A nanobody against 6-carboxy-5,6,7,8-tetrahydropterin synthase

A leucine in a target loop, met by both CDR1 and CDR3 of the starting nanobody, marks this site on 6-carboxy-5,6,7,8-tetrahydropterin synthase from Spirochaetaceae. All structures and binding changes here come from computation, with nothing measured at the bench.

Target sequence: MINSASEVYMYFLKVESEFSAALYLSNCDDSYKGMHGHDFDVIVTLYSKELKDGMVYDYTQIKSSLNELAQSLDLVLLNDKPPFSELNPTVESIAKYFYDNLIEELEDLPIYEVEVIQTKGLSASFRPNV

Starting nanobody: EVQLVESGGGLVQAGGSLRLSCAASGSISSKYTMGWYRQAPGKQRVVVASIQSDGTTNYSNSVKGRFTISRDNAKNTVYLQMNSLKPEDTAVYYCWLFDERKRFYWGQGTQVTVSS

The two are predicted to dock like this:
Amino acid sequence: MINSASEVYMYFLKVESEFSAALYLSNCDDSYKGMHGHDFDVIVTLYSKELKDGMVYDYTQIKSSLNELAQSLDLVLLNDKPPFSELNPTVESIAKYFYDNLIEELEDLPIYEVEVIQTKGLSASFRPNV
Amino acid sequence: EVQLVESGGGLVQAGGSLRLSCAASGSISSKYTMGWYRQAPGKQRVVVASIQSDGTTNYSNSVKGRFTISRDNAKNTVYLQMNSLKPEDTAVYYCWLFDERKRFYWGQGTQVTVSS
Repeated sequence: MINSASEVYMYFLKVESEFSAALYLSNCDDSYKGMHGHDFDVIVTLYSKELKDGMVYDYTQIKSSLNELAQSLDLVLLNDKPPFSELNPTVESIAKYFYDNLIEELEDLPIYEVEVIQTKGLSASFRPNV
Repeated sequence: EVQLVESGGGLVQAGGSLRLSCAASGSISSKYTMGWYRQAPGKQRVVVASIQSDGTTNYSNSVKGRFTISRDNAKNTVYLQMNSLKPEDTAVYYCWLFDERKRFYWGQGTQVTVSS
């Protein structure tokens, strides 16, 4: 109660990966209805007030899991893969997809944000607790 | 540049079978995914099946268990075996290819008509 901690700082760790996929969007502007290939960058930002062994999270674990997940989408038509068989594969929904799969796989993963960037400067983020 | 040519479409009664083929030619990269989508009149295109270079397959729920996709890498050809056909399967079936150069190609389509 009395402790208005001077430790207001937080550490942030960013890890990135990339993949190339084809997709189409349903019930959208005609310019987005065609099948198109895109490059995607995925940036996962983790956070913590405290470090464990000097790290926010084990670098090897998060990099390996992120790279494996991104690789699973490489050279894929996203619309073939759940949930995108029922949900448009937008930069927003892809960001949520990465969040959901990473938190499912890795214990105590302190995700602040998952950002997905499409080649032409179009990006979206998912933040679980904001 | 890549060209795709579909064949094997036609008229078939419900419960019957058809086998579609799609041959790819031109400047094809060493890794690529091929597949099929279909479009019924007045409807949006929907995915049917795909197969990656390593043989990994994906199917839409509506065709799972009835359709089988396969590929012959030596011929750059993909096949779609369609069994237990239903009137709802009536559509133009398009072959597609997505390659390492991030280019998406599709064919001119082949008509499949399933009569009751």

Numbering runs sequentially along each chain rather than by an antibody scheme. Every substitution is in the nanobody, and each candidate is built on and compared with the running best, initially the starting design.

1. Q: What happens with S50G in CDR2 and F98E in CDR3? A: The pair brings a predicted loss. S50 hydrogen-bonds to target D80, while F98 lies against target S20, A21, A22, G37 and L75. The candidate cannot be placed reliably, but losing a hydroxyl and putting charge on a largely nonpolar patch could both hurt.

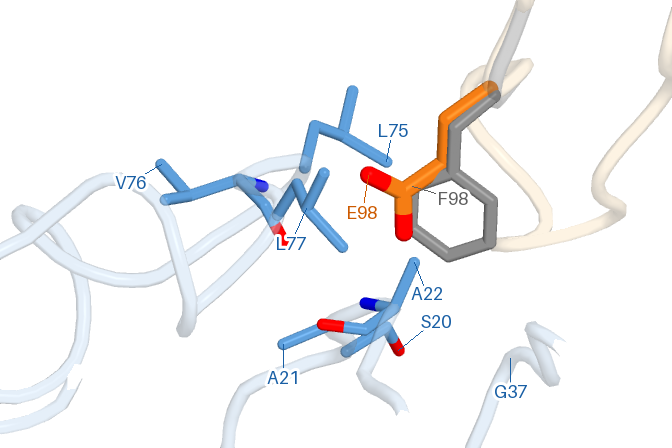
F98E is overlaid on the earlier pose near target A21, A22 and L75, with the old side chain gray, the new one orange and target residues blue. Throughout, dashed lines are the polar contacts of just the one model drawn; the text follows the consensus of the predictions, so the two can differ.

2. Q: How do T33R in CDR1 and F98K fare? A: They are predicted to diminish binding, and the pose is uncertain. T33 hydrogen-bonds to the backbone of target L75, a link that long arginine may not reproduce. Lysine also replaces the ring at 98 with a charge, so either could be responsible.

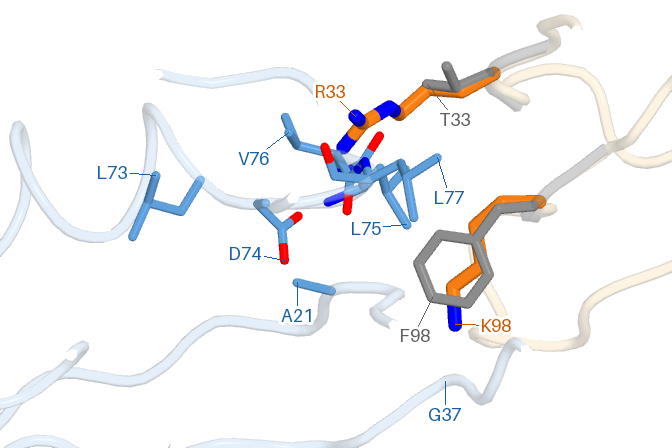
T33R and F98K are overlaid on the earlier pose near target A21, G37 and L75.

3. Q: What about E100G and F104M, both in CDR3? A: The modelled interaction gets stronger, making this the running best. E100 rests on target L75, whereas glycine only grazes L75 and S20. Position 104 keeps target M35 and trades A22 for H36. The pose shifts: nanobody Q44 reaches target K33, and nanobody K102 loses its salt bridge to target D39. Added flexibility may let the loop settle, though neither substitution can be credited alone.

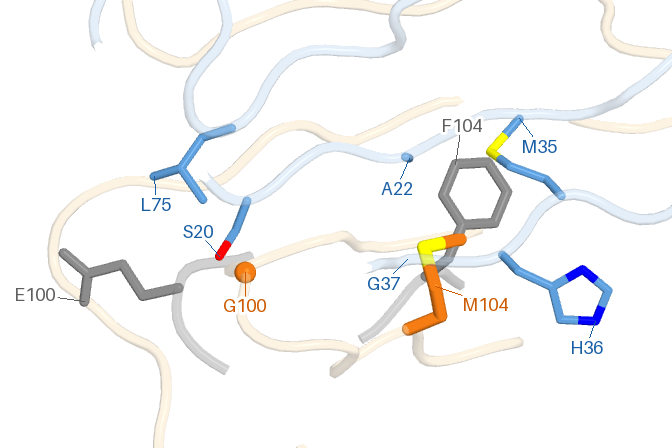
E100G and F104M are shown with target S20, A22, M35, H36 and L75.

4. Q: What does W96I do in CDR3? A: It gives a large predicted loss, with no dependable placement. In the running best, W96 sits against target M35. Isoleucine is also hydrophobic but much smaller, so the broad ring probably matters, either for covering the methionine or for supporting the loop.

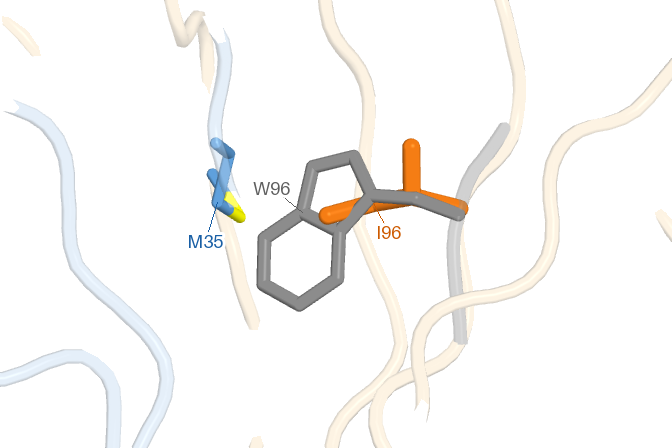
W96I is overlaid on the earlier pose beside target M35.

5. Q: How does T33S combine with D99F in CDR3? A: The combination is computed to be unfavorable. Serine retains a hydroxyl that could bond to the target L75 backbone but lacks threonine's methyl, and phenylalanine adds bulk where D99 only brushes L75. With the pose unresolved, the cause stays open.

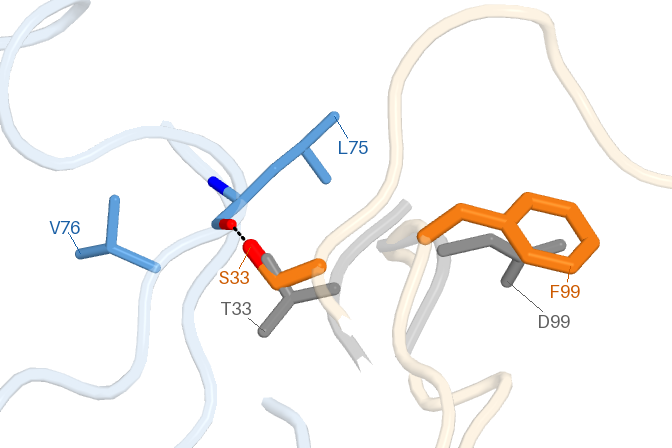
T33S and D99F are shown with target L75 and V76.

6. Q: What follows from S50T? A: It yields a predicted gain and joins the running best. Threonine keeps serine's hydrogen bond to target D80 and adds contact with target L77, although nanobody Q44 leaves target K33. A hydroxyl paired with a methyl seems well suited to an acid beside a leucine.

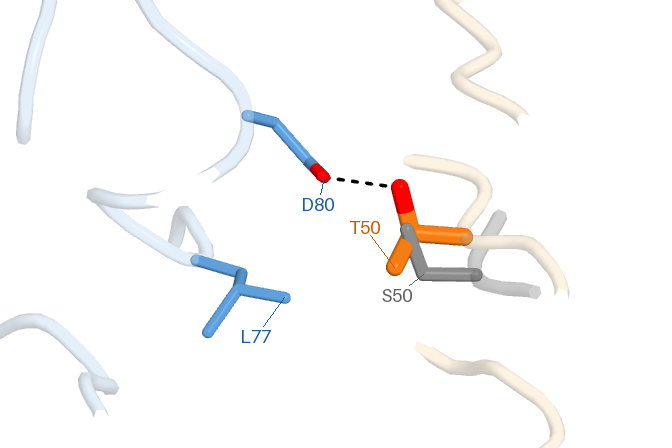
S50T is shown with target L77 and D80.

7. Q: How do F98T and K102F fare in CDR3? A: The modelled interaction gets much weaker, and no trustworthy pose emerges. Threonine is probably too small to span the F98 patch from target A21 to L75. A ring at 102, where lysine touches target G37, does not make up for it and may add trouble.

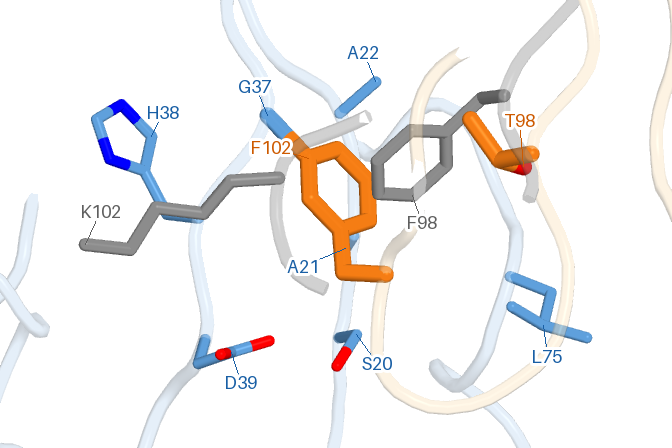
F98T and K102F are shown with target A21, A22, G37, D39 and L75.

8. Q: What comes of K31P in CDR1 with T50L? A: They are predicted to diminish binding sharply, leaving the placement unclear. K31 only skims target L75, but proline could distort CDR1. Leucine at 50 has no hydroxyl for target D80 and may crowd target L77.

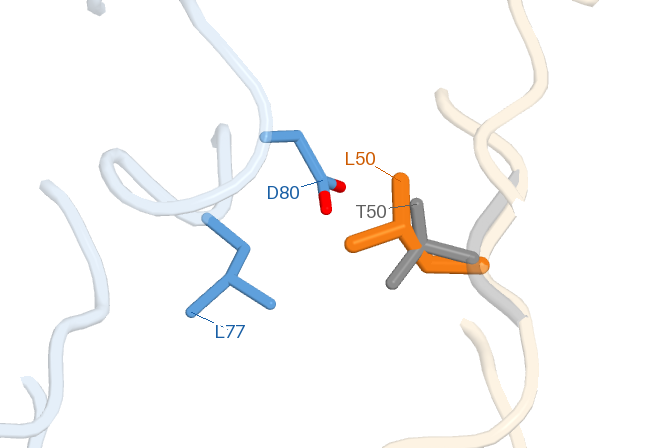
T50L is overlaid on the earlier pose near target L77 and D80.

9. Q: What about Q52N and N58R in CDR2? A: The result is a large predicted loss. Position 52 stays on target V76 and gains a hydrogen bond to the target L77 backbone. Position 58 stays on target D80 and reaches S85, while nanobody S53 now touches target L75 and bonds to its backbone. These added contacts do not explain the outcome.

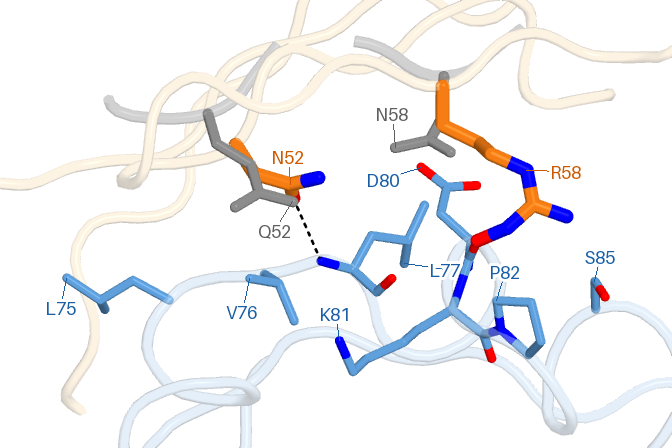
Q52N and N58R are shown with target V76, L77, D80 and S85.

10. Q: How does N58D do alongside D99R? A: The modelled interaction gets weaker. Aspartate puts a negative charge close to target D80, where asparagine is neutral, so repulsion is a plausible contributor. Position 99 remains at the fringe of target L75. Nanobody S53 gains contact with that leucine, but T50 loses target L77.

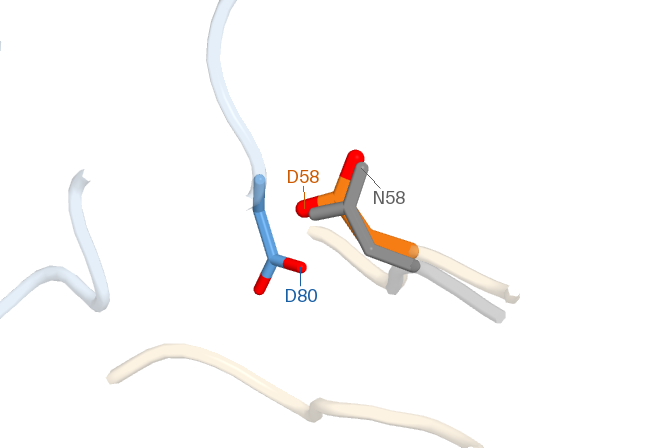
N58D is shown with target D80.

11. Q: What happens with F98H and K102S? A: They are computed to be strongly unfavorable, and the model finds no convincing arrangement. Histidine offers a smaller, more polar ring to the patch around target A21, A22 and L75. Serine may fall short of target G37, which K102 touches. Their effects cannot be separated.

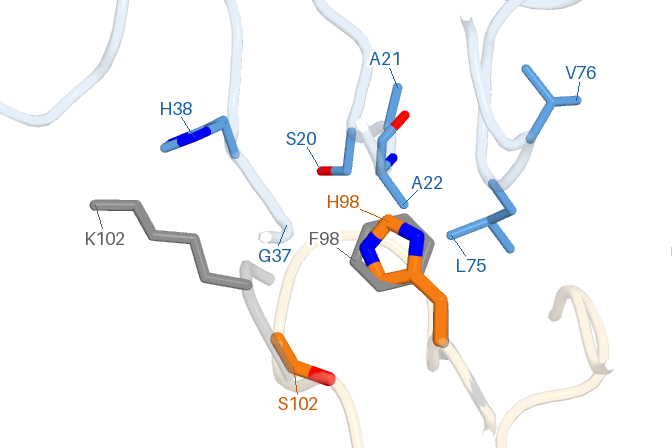
F98H and K102S are overlaid on the earlier pose near target A22, G37 and L75.

12. Q: What do T33Y and F98W do together? A: Predicted binding drops steeply, with the pose in doubt. Both add bulk around target L75, where T33 bonds to the backbone and F98 fits alongside. Crowding is plausible, though position 98 is never varied alone.

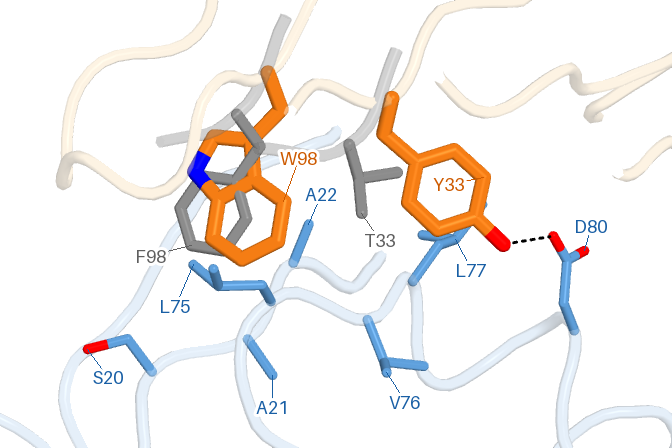
T33Y and F98W are shown with target A21, A22, L75 and L77.

13. Q: What does T50L do by itself? A: It causes a large predicted loss and an unreliable pose. Leucine might suit target L77 chemically, but it is bulkier than threonine and cannot hydrogen-bond to target D80. This substitution could therefore account for candidate 8 without the proline.

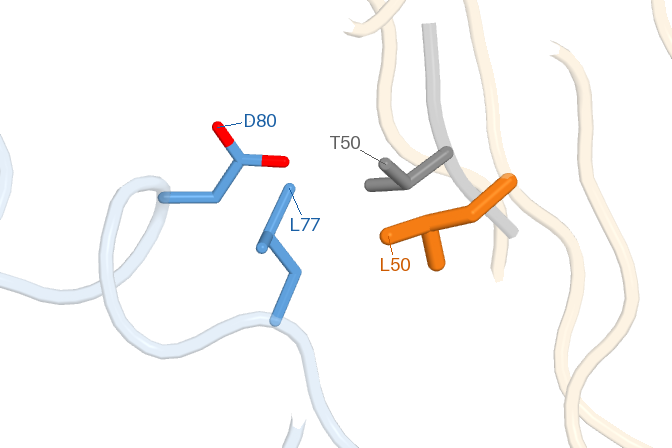
T50L is shown with target L77 and D80.

14. Q: How does G100A fare? A: It is computed to be unfavorable. Glycine lightly touches target S20 and L75, while alanine grazes only L75. So small a contact change explains little, and the loop may prefer glycine's backbone freedom.

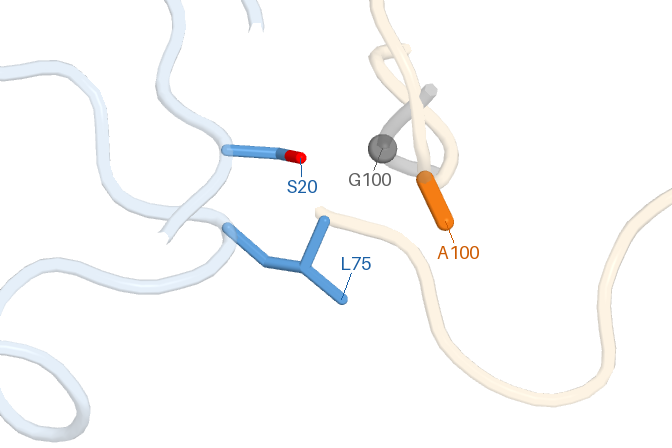
G100A is shown with target S20 and L75.

15. Q: What about K31R with R101G in CDR3? A: They are predicted to boost binding greatly, and both enter the running best. Where K31 only skims target L75, arginine rests on it and forms a salt bridge with target D74. R101 hardly reaches target S20 and D39, but glycine hydrogen-bonds to both through its backbone, and also to the backbone of target H38. Shedding the side chain probably lets the loop approach these strand residues, though both substitutions may contribute.

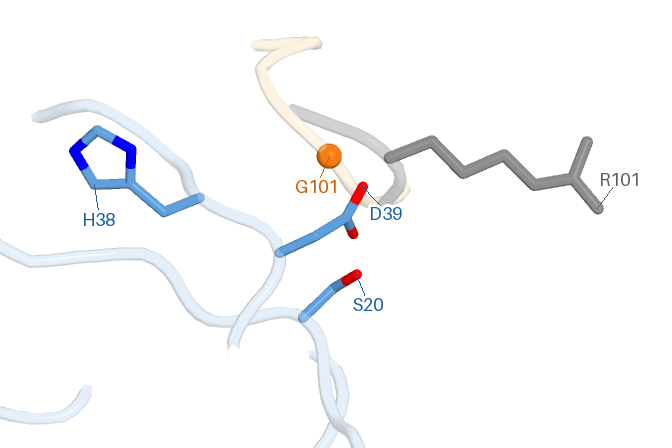
R101G is shown with target S20, H38 and D39.

16. Q: What follows from the reversions G101R and M104F? A: The modelled interaction becomes far weaker. Arginine holds no lasting target contact, giving up glycine's bonds to target S20, H38 and D39. Phenylalanine keeps target M35 and H36 and adds A22, while nanobody Y37 gains contact with M35 and nanobody W106 loses it. The missing backbone bonds are the likelier cause, though this pair cannot prove it.

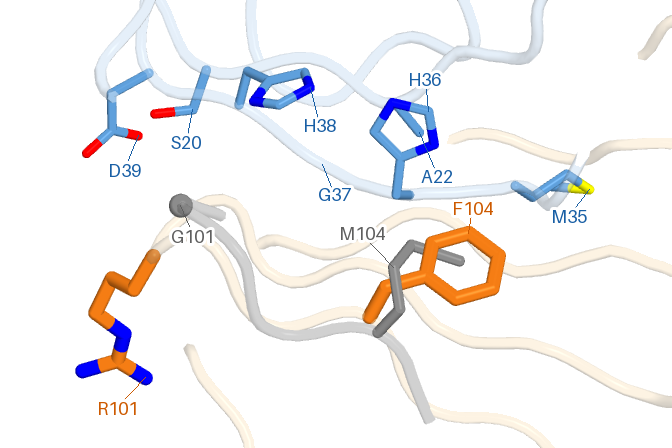
G101R and M104F are shown with target S20, A22, M35, H36, H38 and D39.

17. Q: What does G101D do? A: A large predicted loss follows. Glycine's backbone bonds to target S20, H38 and D39 disappear, aspartate sits against the like-charged D39, and nanobody T50 loses target L77. Repulsion may contribute, but positive arginine also lacks these bonds, suggesting that the side chain itself is the obstacle.

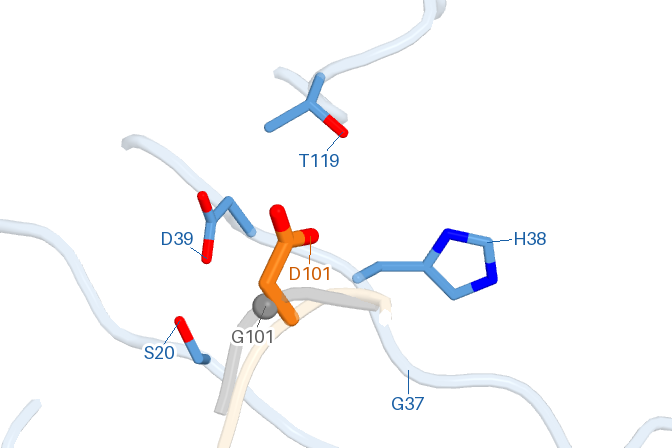
G101D is shown with target S20, H38 and D39.

The overall best is candidate 15, carrying K31R, S50T, E100G, R101G and F104M. Its interface is confidently modelled, with a large predicted gain over the start.

Final nanobody: EVQLVESGGGLVQAGGSLRLSCAASGSISSRYTMGWYRQAPGKQRVVVATIQSDGTTNYSNSVKGRFTISRDNAKNTVYLQMNSLKPEDTAVYYCWLFDGGKRMYWGQGTQVTVSS

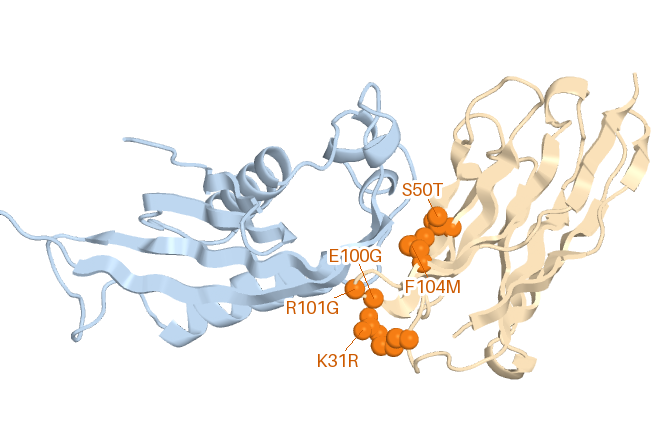
The final complex shows the target in pale blue, the nanobody in pale orange and side chains that differ from the start as orange spheres.

For this target, the predictions favor a hydrophobic center with well-placed hydrogen bonds around it. Nanobody F98 covers the patch from target A21 and A22 to L75, while nanobody W96, M104 and framework W106 meet target M35. Glycine at 101 brings the backbone to target S20, H38 and D39, with another glycine preferred at 100. Along the target's D74 to D80 stretch, the favored partners are arginine at 31 for D74, threonine at 33 for the L75 backbone, threonine at 50 for L77 and D80, and neutral asparagine at 58 beside D80.

The predictions argue most directly against isoleucine at 96, leucine at 50, alanine at 100 and aspartate at 101. Paired substitutions also caution against replacing F98 or T33, or putting either charge at 58.